The surface that this nanobody covers on its target, a MarR family transcriptional regulator from Pseudomonadota, is a patchwork of loop and helix, with charged side chains lying among small nonpolar ones. All structures and binding effects described here come from computation, not measurement, and may be mistaken.

Target sequence: MFTVQRIYAYRPDPEQTAVFIDRLYPRGIRKEVFATALWLKDITPSANLRRWYHENPAEHFDGFVSRYHEELHGDTEQTAIRQLLELERQHGSILLLTAVKDPHHSHVSALEQFLGTSFEYRD

Starting nanobody: QVQLVESGGGLVQAGDSLRLSCAASGRTLSFYVMGWFRQAPGKERERVASILLAIGYTDYADSVKGRFTISRDNAKRTLYLQMNTLKPEDTAVYYCAARASPTLLYWGQGTQVTVSS

Predicted starting complex, target first:
Amino acid sequence: MFTVQRIYAYRPDPEQTAVFIDRLYPRGIRKEVFATALWLKDITPSANLRRWYHENPAEHFDGFVSRYHEELHGDTEQTAIRQLLELERQHGSILLLTAVKDPHHSHVSALEQFLGTSFEYRD
Amino acid sequence: QVQLVESGGGLVQAGDSLRLSCAASGRTLSFYVMGWFRQAPGKERERVASILLAIGYTDYADSVKGRFTISRDNAKRTLYLQMNTLKPEDTAVYYCAARASPTLLYWGQGTQVTVSS
Repeated sequence: MFTVQRIYAYRPDPEQTAVFIDRLYPRGIRKEVFATALWLKDITPSANLRRWYHENPAEHFDGFVSRYHEELHGDTEQTAIRQLLELERQHGSILLLTAVKDPHHSHVSALEQFLGTSFEYRD
Repeated sequence: QVQLVESGGGLVQAGDSLRLSCAASGRTLSFYVMGWFRQAPGKERERVASILLAIGYTDYADSVKGRFTISRDNAKRTLYLQMNTLKPEDTAVYYCAARASPTLLYWGQGTQVTVSS
């Protein structure tokens, strides 16, 4: 099972297997807190794709999802996906952390669609 | 191998205090975060308290805030849970848990706490 939470609400807990799924280091998060999460950078959209999306988010979102799904078929990204799915198998529950303001309309929801599973979104 | 061993449980009356200890033994590992969990009969295991060891940040379940205190003694490599004003609903097996990495979790065997009215 995958649960999505914004990293700004994250409280480290030994039972939680926490995985951070943004490309950039989250502003305002202390190093010691961030170190408790696995940074799965290779599952994230490329820097070029992220930059293109942010030039016009409203018009580019559908194209962003399609291009991100194309990137997820790459060797590096598939290795990261296998790592994530293996962690879920081993631990049963994975906490996905993001700094994105609206995870429902982002690379997080695009990843959810690609994996064909439901994420539980927390405030 | 690393082992976590809890102690200090027992039978007490409502309003009493107990102090649980969790000692780590085996090869030397640096833990990032540790915590206490409990499981009452017929219920799911729940988090009681956690501590981020590098900076001492603590977090508590609402049901124990103001009554329980998590702490550590680095010199002895021991985690503590001070439980004050105990209630019958605190009756459970208490477990210590620790992470040595984001993906490496250790559990203790548990210690029974029983609070009678």

Residues are numbered sequentially along each chain, with no antibody numbering scheme. The target presents a loop from Arg11 to Thr17, a stretch from Arg30 to Leu38 that includes a short helix, and the helical residues Leu87 and His91. The nanobody meets them with its three CDR loops and part of its framework. Every mutation is in the binder, and each step is compared with the current lead, at first the starting design.

What does valine in place of Met34 do? This CDR1 methionine only grazes the target's Pro14.

Result: The mutation is predicted to be harmless but brings no gain, so it is not kept. Valine grazes Pro14 too, which suggests that this side chain has little part in binding.

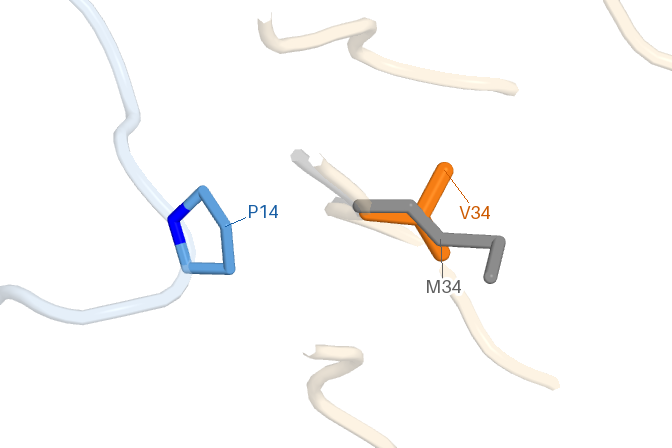
Valine in place of Met34 near the target's Pro14, with the old side chain gray, the new one orange and target residues blue. Dashes in these pictures mark polar contacts in a single prediction; some don't hold up in repeat predictions, and the text doesn't count them.

How does the binder take to leucine in place of Ser50? The serine, in CDR2, makes light contact with the target's Pro12 and Pro14.

Result: Predicted affinity falls steeply, and no reliable binding mode emerges. Serine stays. A light contact need not mean spare room, and leucine is probably too bulky here.

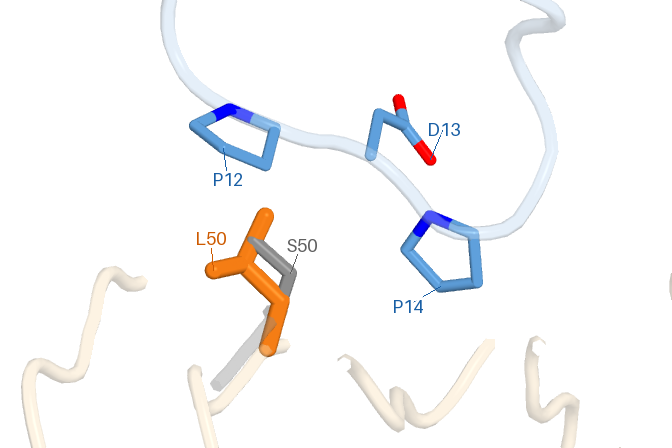
Leucine in place of Ser50, with the target's Pro12, Asp13 and Pro14.

What about glutamine in place of Leu105, a CDR3 residue that rests against the target's Pro14?

Result: The variant outperforms in silico and becomes the current lead. Gln105 hydrogen-bonds to the target backbone at Pro14 and Glu15, while the binder's Leu52 loses contact with the target's Glu32. Exposed loop backbone offers polar partners that leucine cannot use, which may explain the gain.

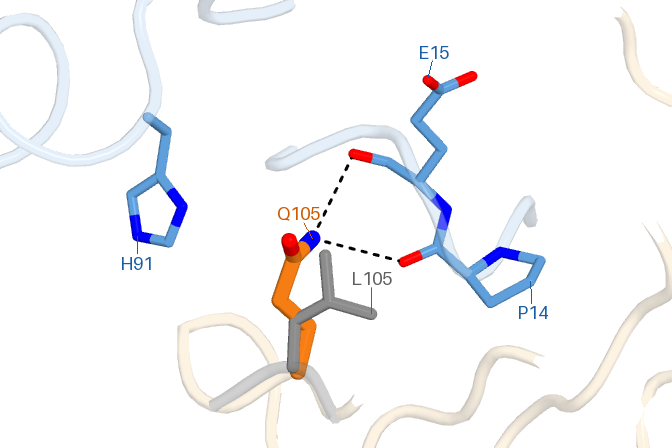
Glutamine in place of Leu105, with the target's Pro14, Glu15 and His91.

What follows from serine in place of Gly35? This CDR1 glycine lies just within reach of the target's Pro14.

Result: This is a large predicted loss, with no dependable model of the complex, and it is dropped. The absence of a side chain may be what lets Pro14 settle against the binder.

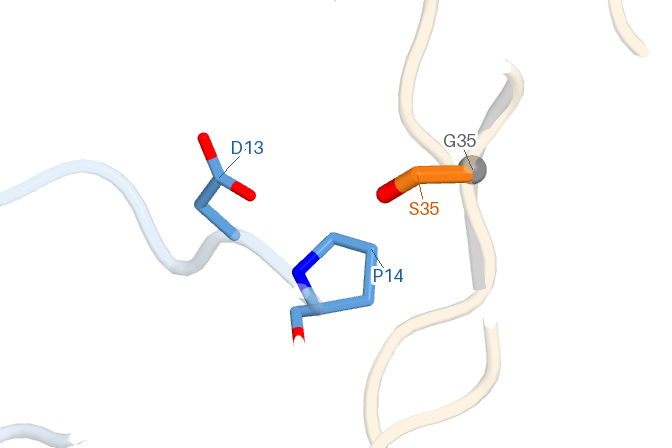
Serine in place of Gly35, overlaid on the earlier design's pose, with the target's Asp13 and Pro14.

And leucine in place of Gly35, a nonpolar side chain at the same point of slight contact with the target's Pro14?

Result: It too is predicted to be very harmful, and the binder cannot be placed with any certainty. Glycine remains. Since a small polar residue and a large nonpolar one both fail, lack of space is the likeliest cause.

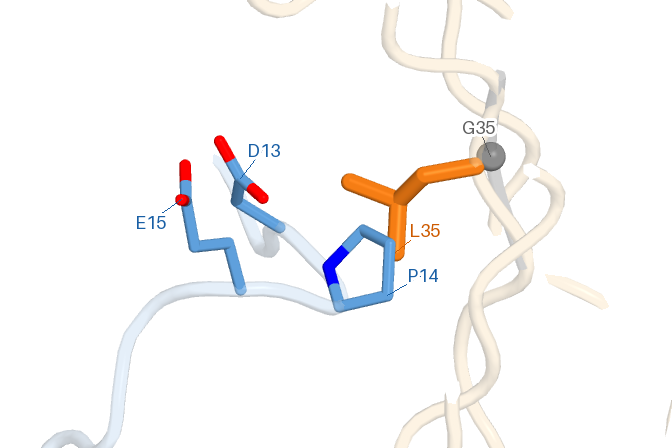
Leucine in place of Gly35, overlaid on the earlier design's pose, with the target's Asp13, Pro14 and Glu15.

What comes of glutamate in place of Ser30, in CDR1, together with valine in place of Leu53, in CDR2? Neither original residue touches the target consistently.

Result: Predicted affinity rises, and both mutations join the current lead. The new residues make no lasting contact either, though the binder's Leu52 regains the target's Glu32. An indirect effect on loop shape is possible, but the contacts do not settle the cause, and neither mutation can be credited alone.

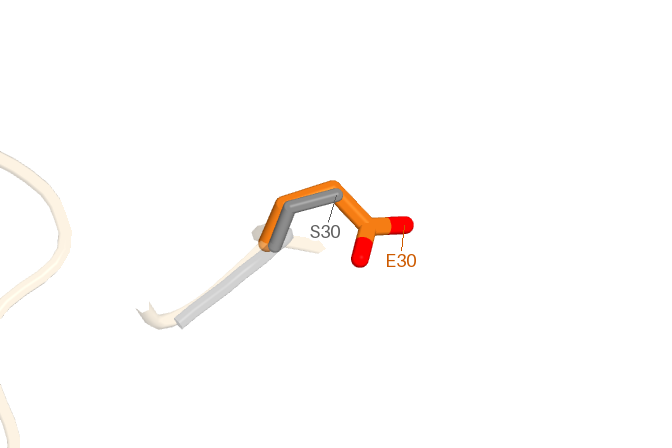
Glutamate in place of Ser30, with no target residue near enough to draw.

What happens with proline in place of Leu52? This CDR2 leucine lies against Glu32 and Val33 in the target's short helix.

Result: The variant is expected to be a much weaker binder and is set aside. Pro52 has no stable contact, and the binder shifts on the target. Its Ile55 leaves the target's Glu32, its Tyr57 loses a hydrogen bond to the target's Arg30, and its Arg99 loses one to the backbone of the target's Glu15. Proline probably both removes a nonpolar support and distorts CDR2.

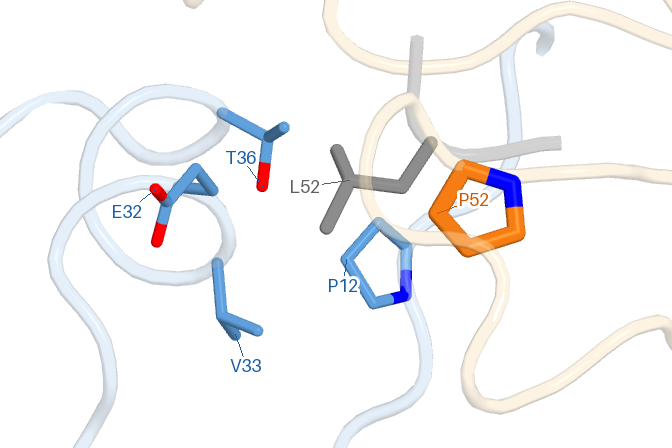
Proline in place of Leu52, with the target's Pro12, Glu32, Val33 and Thr36.

How does asparagine in place of Leu52 fare alongside serine in place of Pro102? The leucine covers the target's Glu32 and Val33, and the CDR3 proline sits against the target's Thr36, Ala37 and Leu38.

Result: The pair underperforms badly in silico, yields no trustworthy complex and is discarded. Two nonpolar contacts become polar at once, which plausibly weakens the packing, but the blame cannot be divided between them.

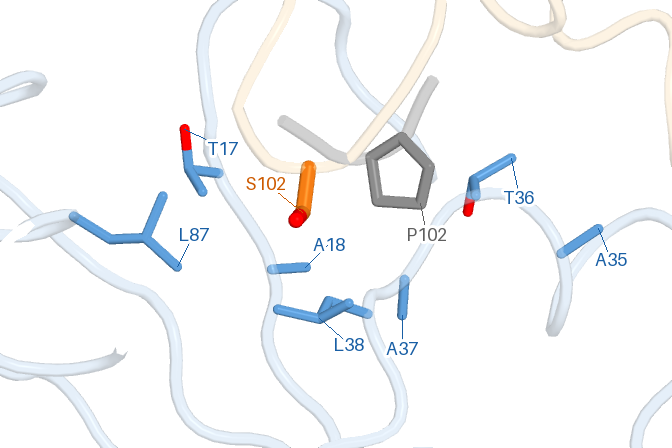
Serine in place of Pro102, overlaid on the earlier design's pose, with target residues including Thr36, Ala37, Leu38 and Leu87.

What of valine in place of Tyr32 combined with aspartate in place of Arg99? The CDR1 tyrosine brushes the target's Ala35 and Thr36. The CDR3 arginine lies along the target's Pro14 and Thr17, hydrogen-bonding to Thr17 and to the backbone of Pro14 and Glu15.

Result: The predicted loss is severe, no binding mode is convincing, and neither mutation is kept. Aspartate is the natural suspect, since it is short, cannot donate those hydrogen bonds and brings negative charge to an acidic loop. This step does not separate it from the valine, however.

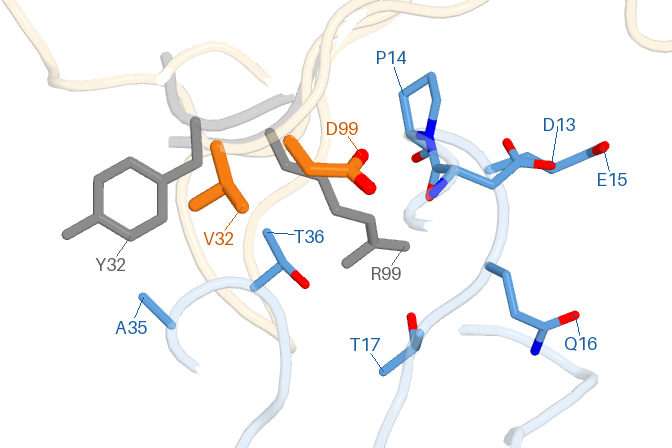
Aspartate in place of Arg99 and valine in place of Tyr32, overlaid on the earlier design's pose, with the target's Asp13 to Thr17, Ala35 and Thr36.

What is the effect of arginine in place of Ala97, a CDR3 residue in contact with the target's Pro14?

Result: Predicted affinity drops sharply, and the binder's position becomes uncertain. Alanine stays. Positive charge might seem to suit the target's nearby Asp13 and Glu15, but so long a side chain probably crowds Pro14.

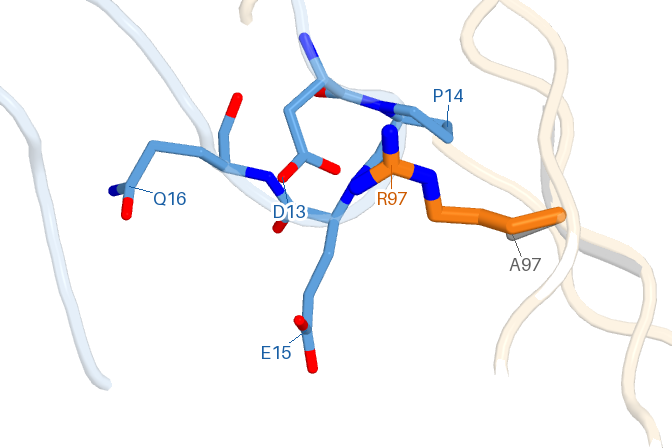
Arginine in place of Ala97, overlaid on the earlier design's pose, with the target's Asp13 to Gln16.

What does tyrosine in place of Arg99 bring, where the arginine both packs against and hydrogen-bonds to the target loop between Pro14 and Thr17?

Result: It is predicted to be strongly harmful, gives no credible pose and is not adopted. An aromatic ring can pack against proline, but one hydroxyl is unlikely to replace the several hydrogen-bond donors of arginine.

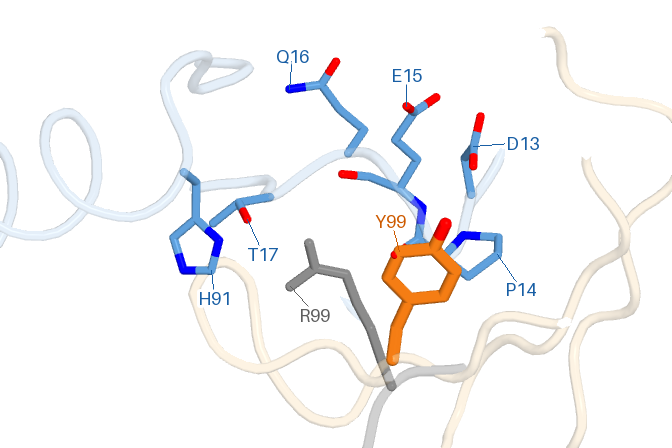
Tyrosine in place of Arg99, overlaid on the earlier design's pose, with the target's Asp13 to Thr17 and His91.

How does glutamine in place of Pro102 compare, given that the proline nestles against the target's Thr36, Ala37 and Leu38?

Result: The variant is expected to be a weaker binder, so proline remains. Gln102 keeps all three contacts and adds a hydrogen bond to the backbone of the target's Ala35. The binder's Val33 reaches the target's Thr36, and its Gln105 trades the loop backbone for the target's His91. The contacts do not clearly explain the loss, though a flexible polar residue may suit this largely nonpolar patch less well.

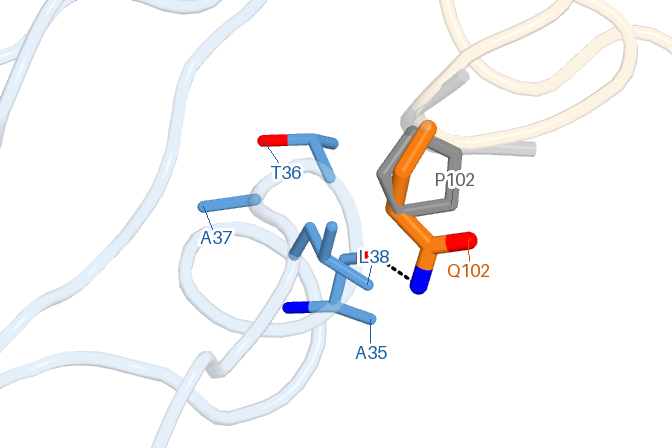
Glutamine in place of Pro102, with the target's Ala35 to Leu38.

And proline in place of Arg99, the residue bonded to the target's Thr17 and to the backbone of Pro14 and Glu15?

Result: A heavy predicted loss leaves no well-defined complex, and arginine is retained. Proline has no donor for those bonds and may also bend CDR3 out of shape.

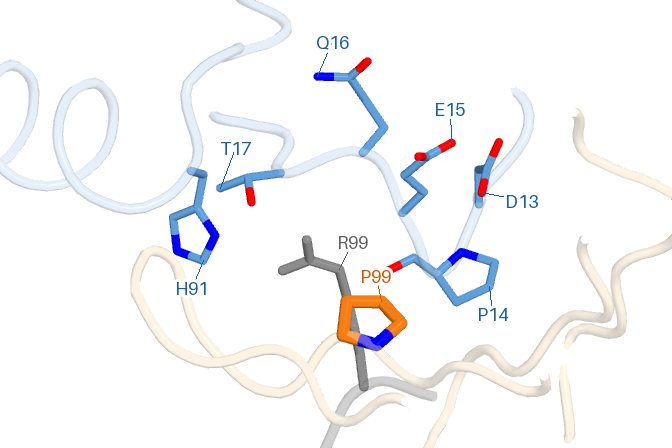
Proline in place of Arg99, overlaid on the earlier design's pose, with the target's Asp13 to Thr17 and His91.

What happens when isoleucine in place of Pro102 is paired with leucine in place of Gln105? The proline touches the target's Thr36, Ala37 and Leu38, and the glutamine bonds to the backbone of the target's Pro14 and Glu15.

Result: Predicted affinity is essentially unchanged, and the current lead stands. Ile102 packs against the target's Thr17, Leu38 and Leu87, and its backbone hydrogen-bonds to His91. Leu105 returns to the target's Pro14. The binder's Ser50 gains a hydrogen bond to the backbone of the target's Pro12, but its Arg47 loses a salt bridge to the target's Asp13 and its Arg99 loses part of its hold on the loop. Gains and losses may simply cancel.

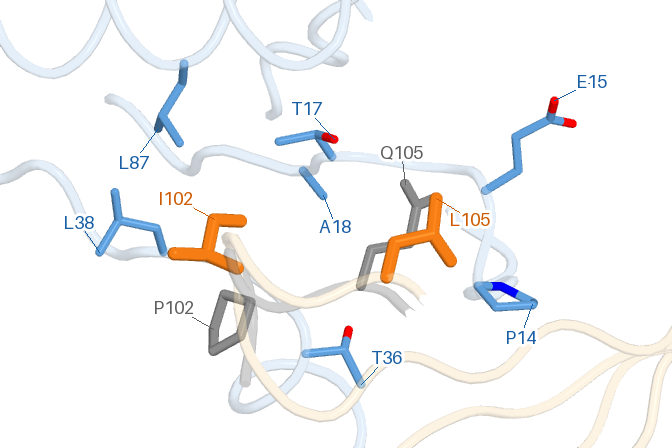
Isoleucine in place of Pro102 and leucine in place of Gln105, with target residues including Pro14, Glu15, Thr17, Leu38 and Leu87.

What does leucine in place of Tyr32 do, where the tyrosine only skims the target's Ala35 and Thr36?

Result: The mutation is predicted to be helpful and enters the current lead. Leu32 packs against the target's Thr36, perhaps fitting the helix more closely than a broad ring can. The binder's Gln105 again switches from the loop backbone to the target's His91. That switch has now accompanied both a predicted gain and a predicted loss, so it is unlikely to decide either.

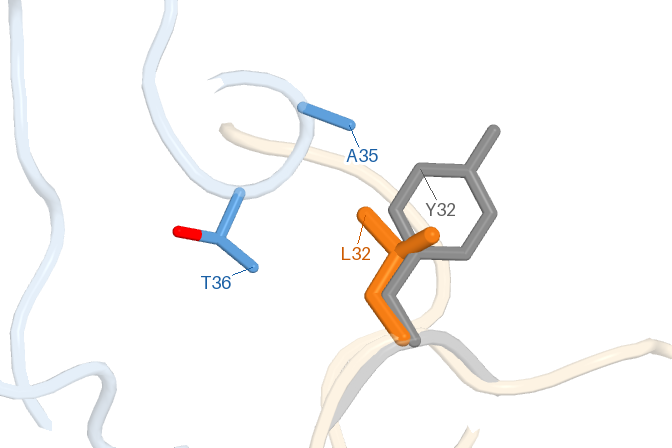
Leucine in place of Tyr32, with the target's Ala35 and Thr36.

What about leucine in place of Tyr57 with valine in place of Ala100? The CDR2 tyrosine hydrogen-bonds to the target's Arg30, while the CDR3 alanine has no regular partner on the target.

Result: The pair performs about as well as the current lead in silico and is not carried forward. Neither new residue holds a contact. The binder's Val33 picks up the target's Thr36, while its Arg99 stops packing against Thr17 and its Gln105 lets go of His91. The bond to Arg30 appears dispensable, at least in this combination.

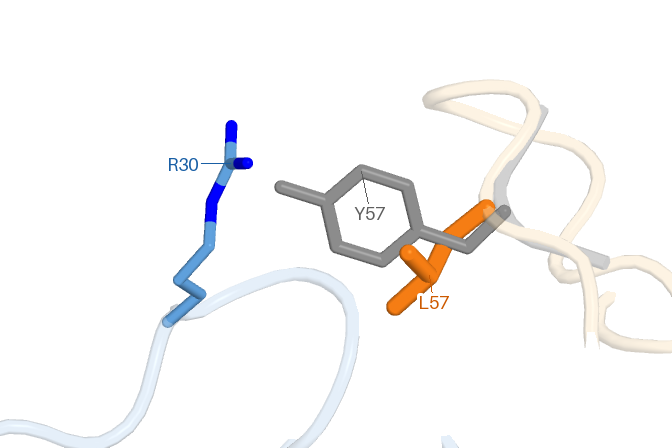
Leucine in place of Tyr57, with the target's Arg30.

How does the binder respond to serine in place of Leu29, a CDR1 residue with no consistent target contact?

Result: There is no appreciable predicted gain or loss, and leucine stays. Ser29 also keeps clear of the target, which probably explains the indifference. Elsewhere, the binder's Arg47 packs against the target's Asp13 but nears the like-charged Arg11, and its Arg99 loses its packing against the target's Thr17.

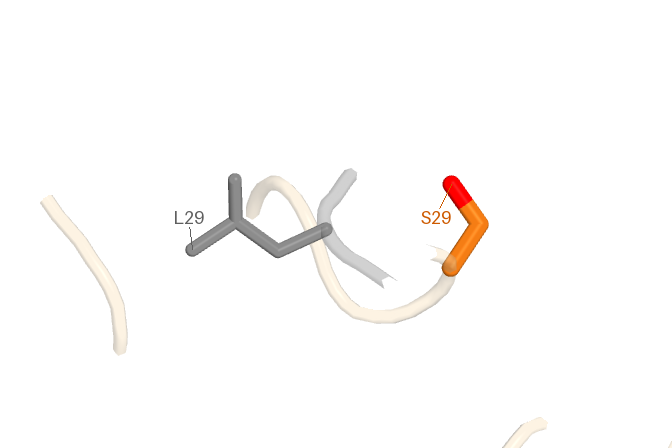
Serine in place of Leu29, with the old binder overlaid on the new pose and no target residue near enough to draw.

What does tyrosine in place of Arg99 do now that the current lead carries Leu32? The arginine still lies against the target's Pro14 and Thr17, with hydrogen bonds to Thr17 and the loop backbone.

Result: The variant again underperforms by a wide margin in silico and is rejected. This time a pose is available: Tyr99 packs against the target's Pro14 and Thr36 and bonds to the backbone of Thr36, leaving arginine's bonds to the loop unreplaced. The binder's Pro102 moves from the target's Thr36 and Ala37 to Thr17, and its Leu52 leaves the target's Pro12. New contacts from the binder's Val33 and Phe37 apparently cannot compensate.

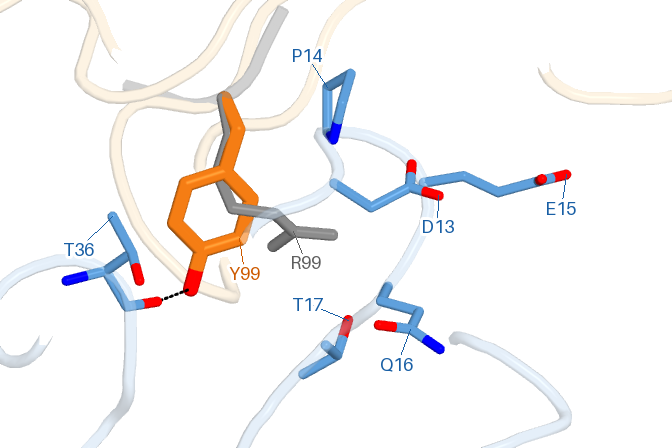
Tyrosine in place of Arg99, with the target's Asp13 to Thr17 and Thr36.

The best design overall has glutamate in place of Ser30, leucine in place of Tyr32, valine in place of Leu53 and glutamine in place of Leu105. It is expected to be a much stronger binder than the starting nanobody, and its interface is modelled with confidence.

Final nanobody: QVQLVESGGGLVQAGDSLRLSCAASGRTLEFLVMGWFRQAPGKERERVASILVAIGYTDYADSVKGRFTISRDNAKRTLYLQMNTLKPEDTAVYYCAARASPTLQYWGQGTQVTVSS

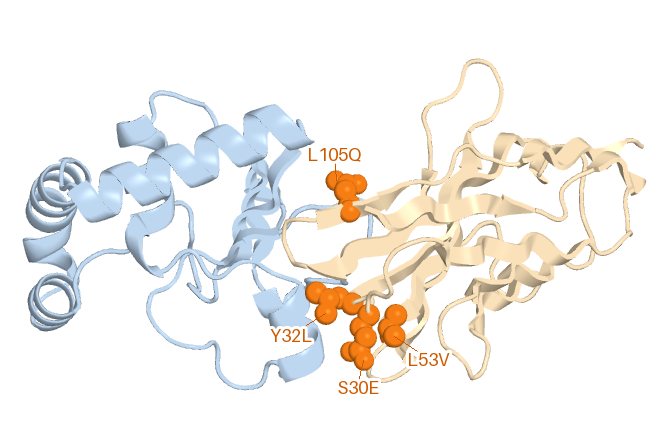
The whole final complex, with the target pale blue, the binder pale orange and the side chains that differ from the start as orange spheres.

So what does this target want from a binder? Above all, the predictions favor a close fit around its Pro14. The binder's Val33 and Phe37 pack there, and the small Gly35, Ser50 and Ala97 appear to leave the necessary room. They also favor arginine at binder position 99, donating hydrogen bonds to the target's loop, and glutamine at 105, which finds polar partners in that loop or at His91. Salt bridges from the binder's Arg45 to the target's Glu15 and from its Asp59 to the target's Arg11 flank this center, though no step tests them.

Along the target's short helix and the residues just beyond it, the predictions favor nonpolar side chains: Leu52 against the target's Pro12, Glu32 and Val33, Leu32 against its Thr36, and Pro102 against its Thr36 to Leu38. The binder's Glu30 and Val53 are favored as a pair, for reasons that remain unclear, while positions 29, 34, 57 and 100 seem tolerant of the changes tried. What the predictions warn against is added bulk at binder positions 35, 50 and 97, replacing Arg99, proline at 52, and polar residues on the nonpolar patches, even when they bring an extra hydrogen bond.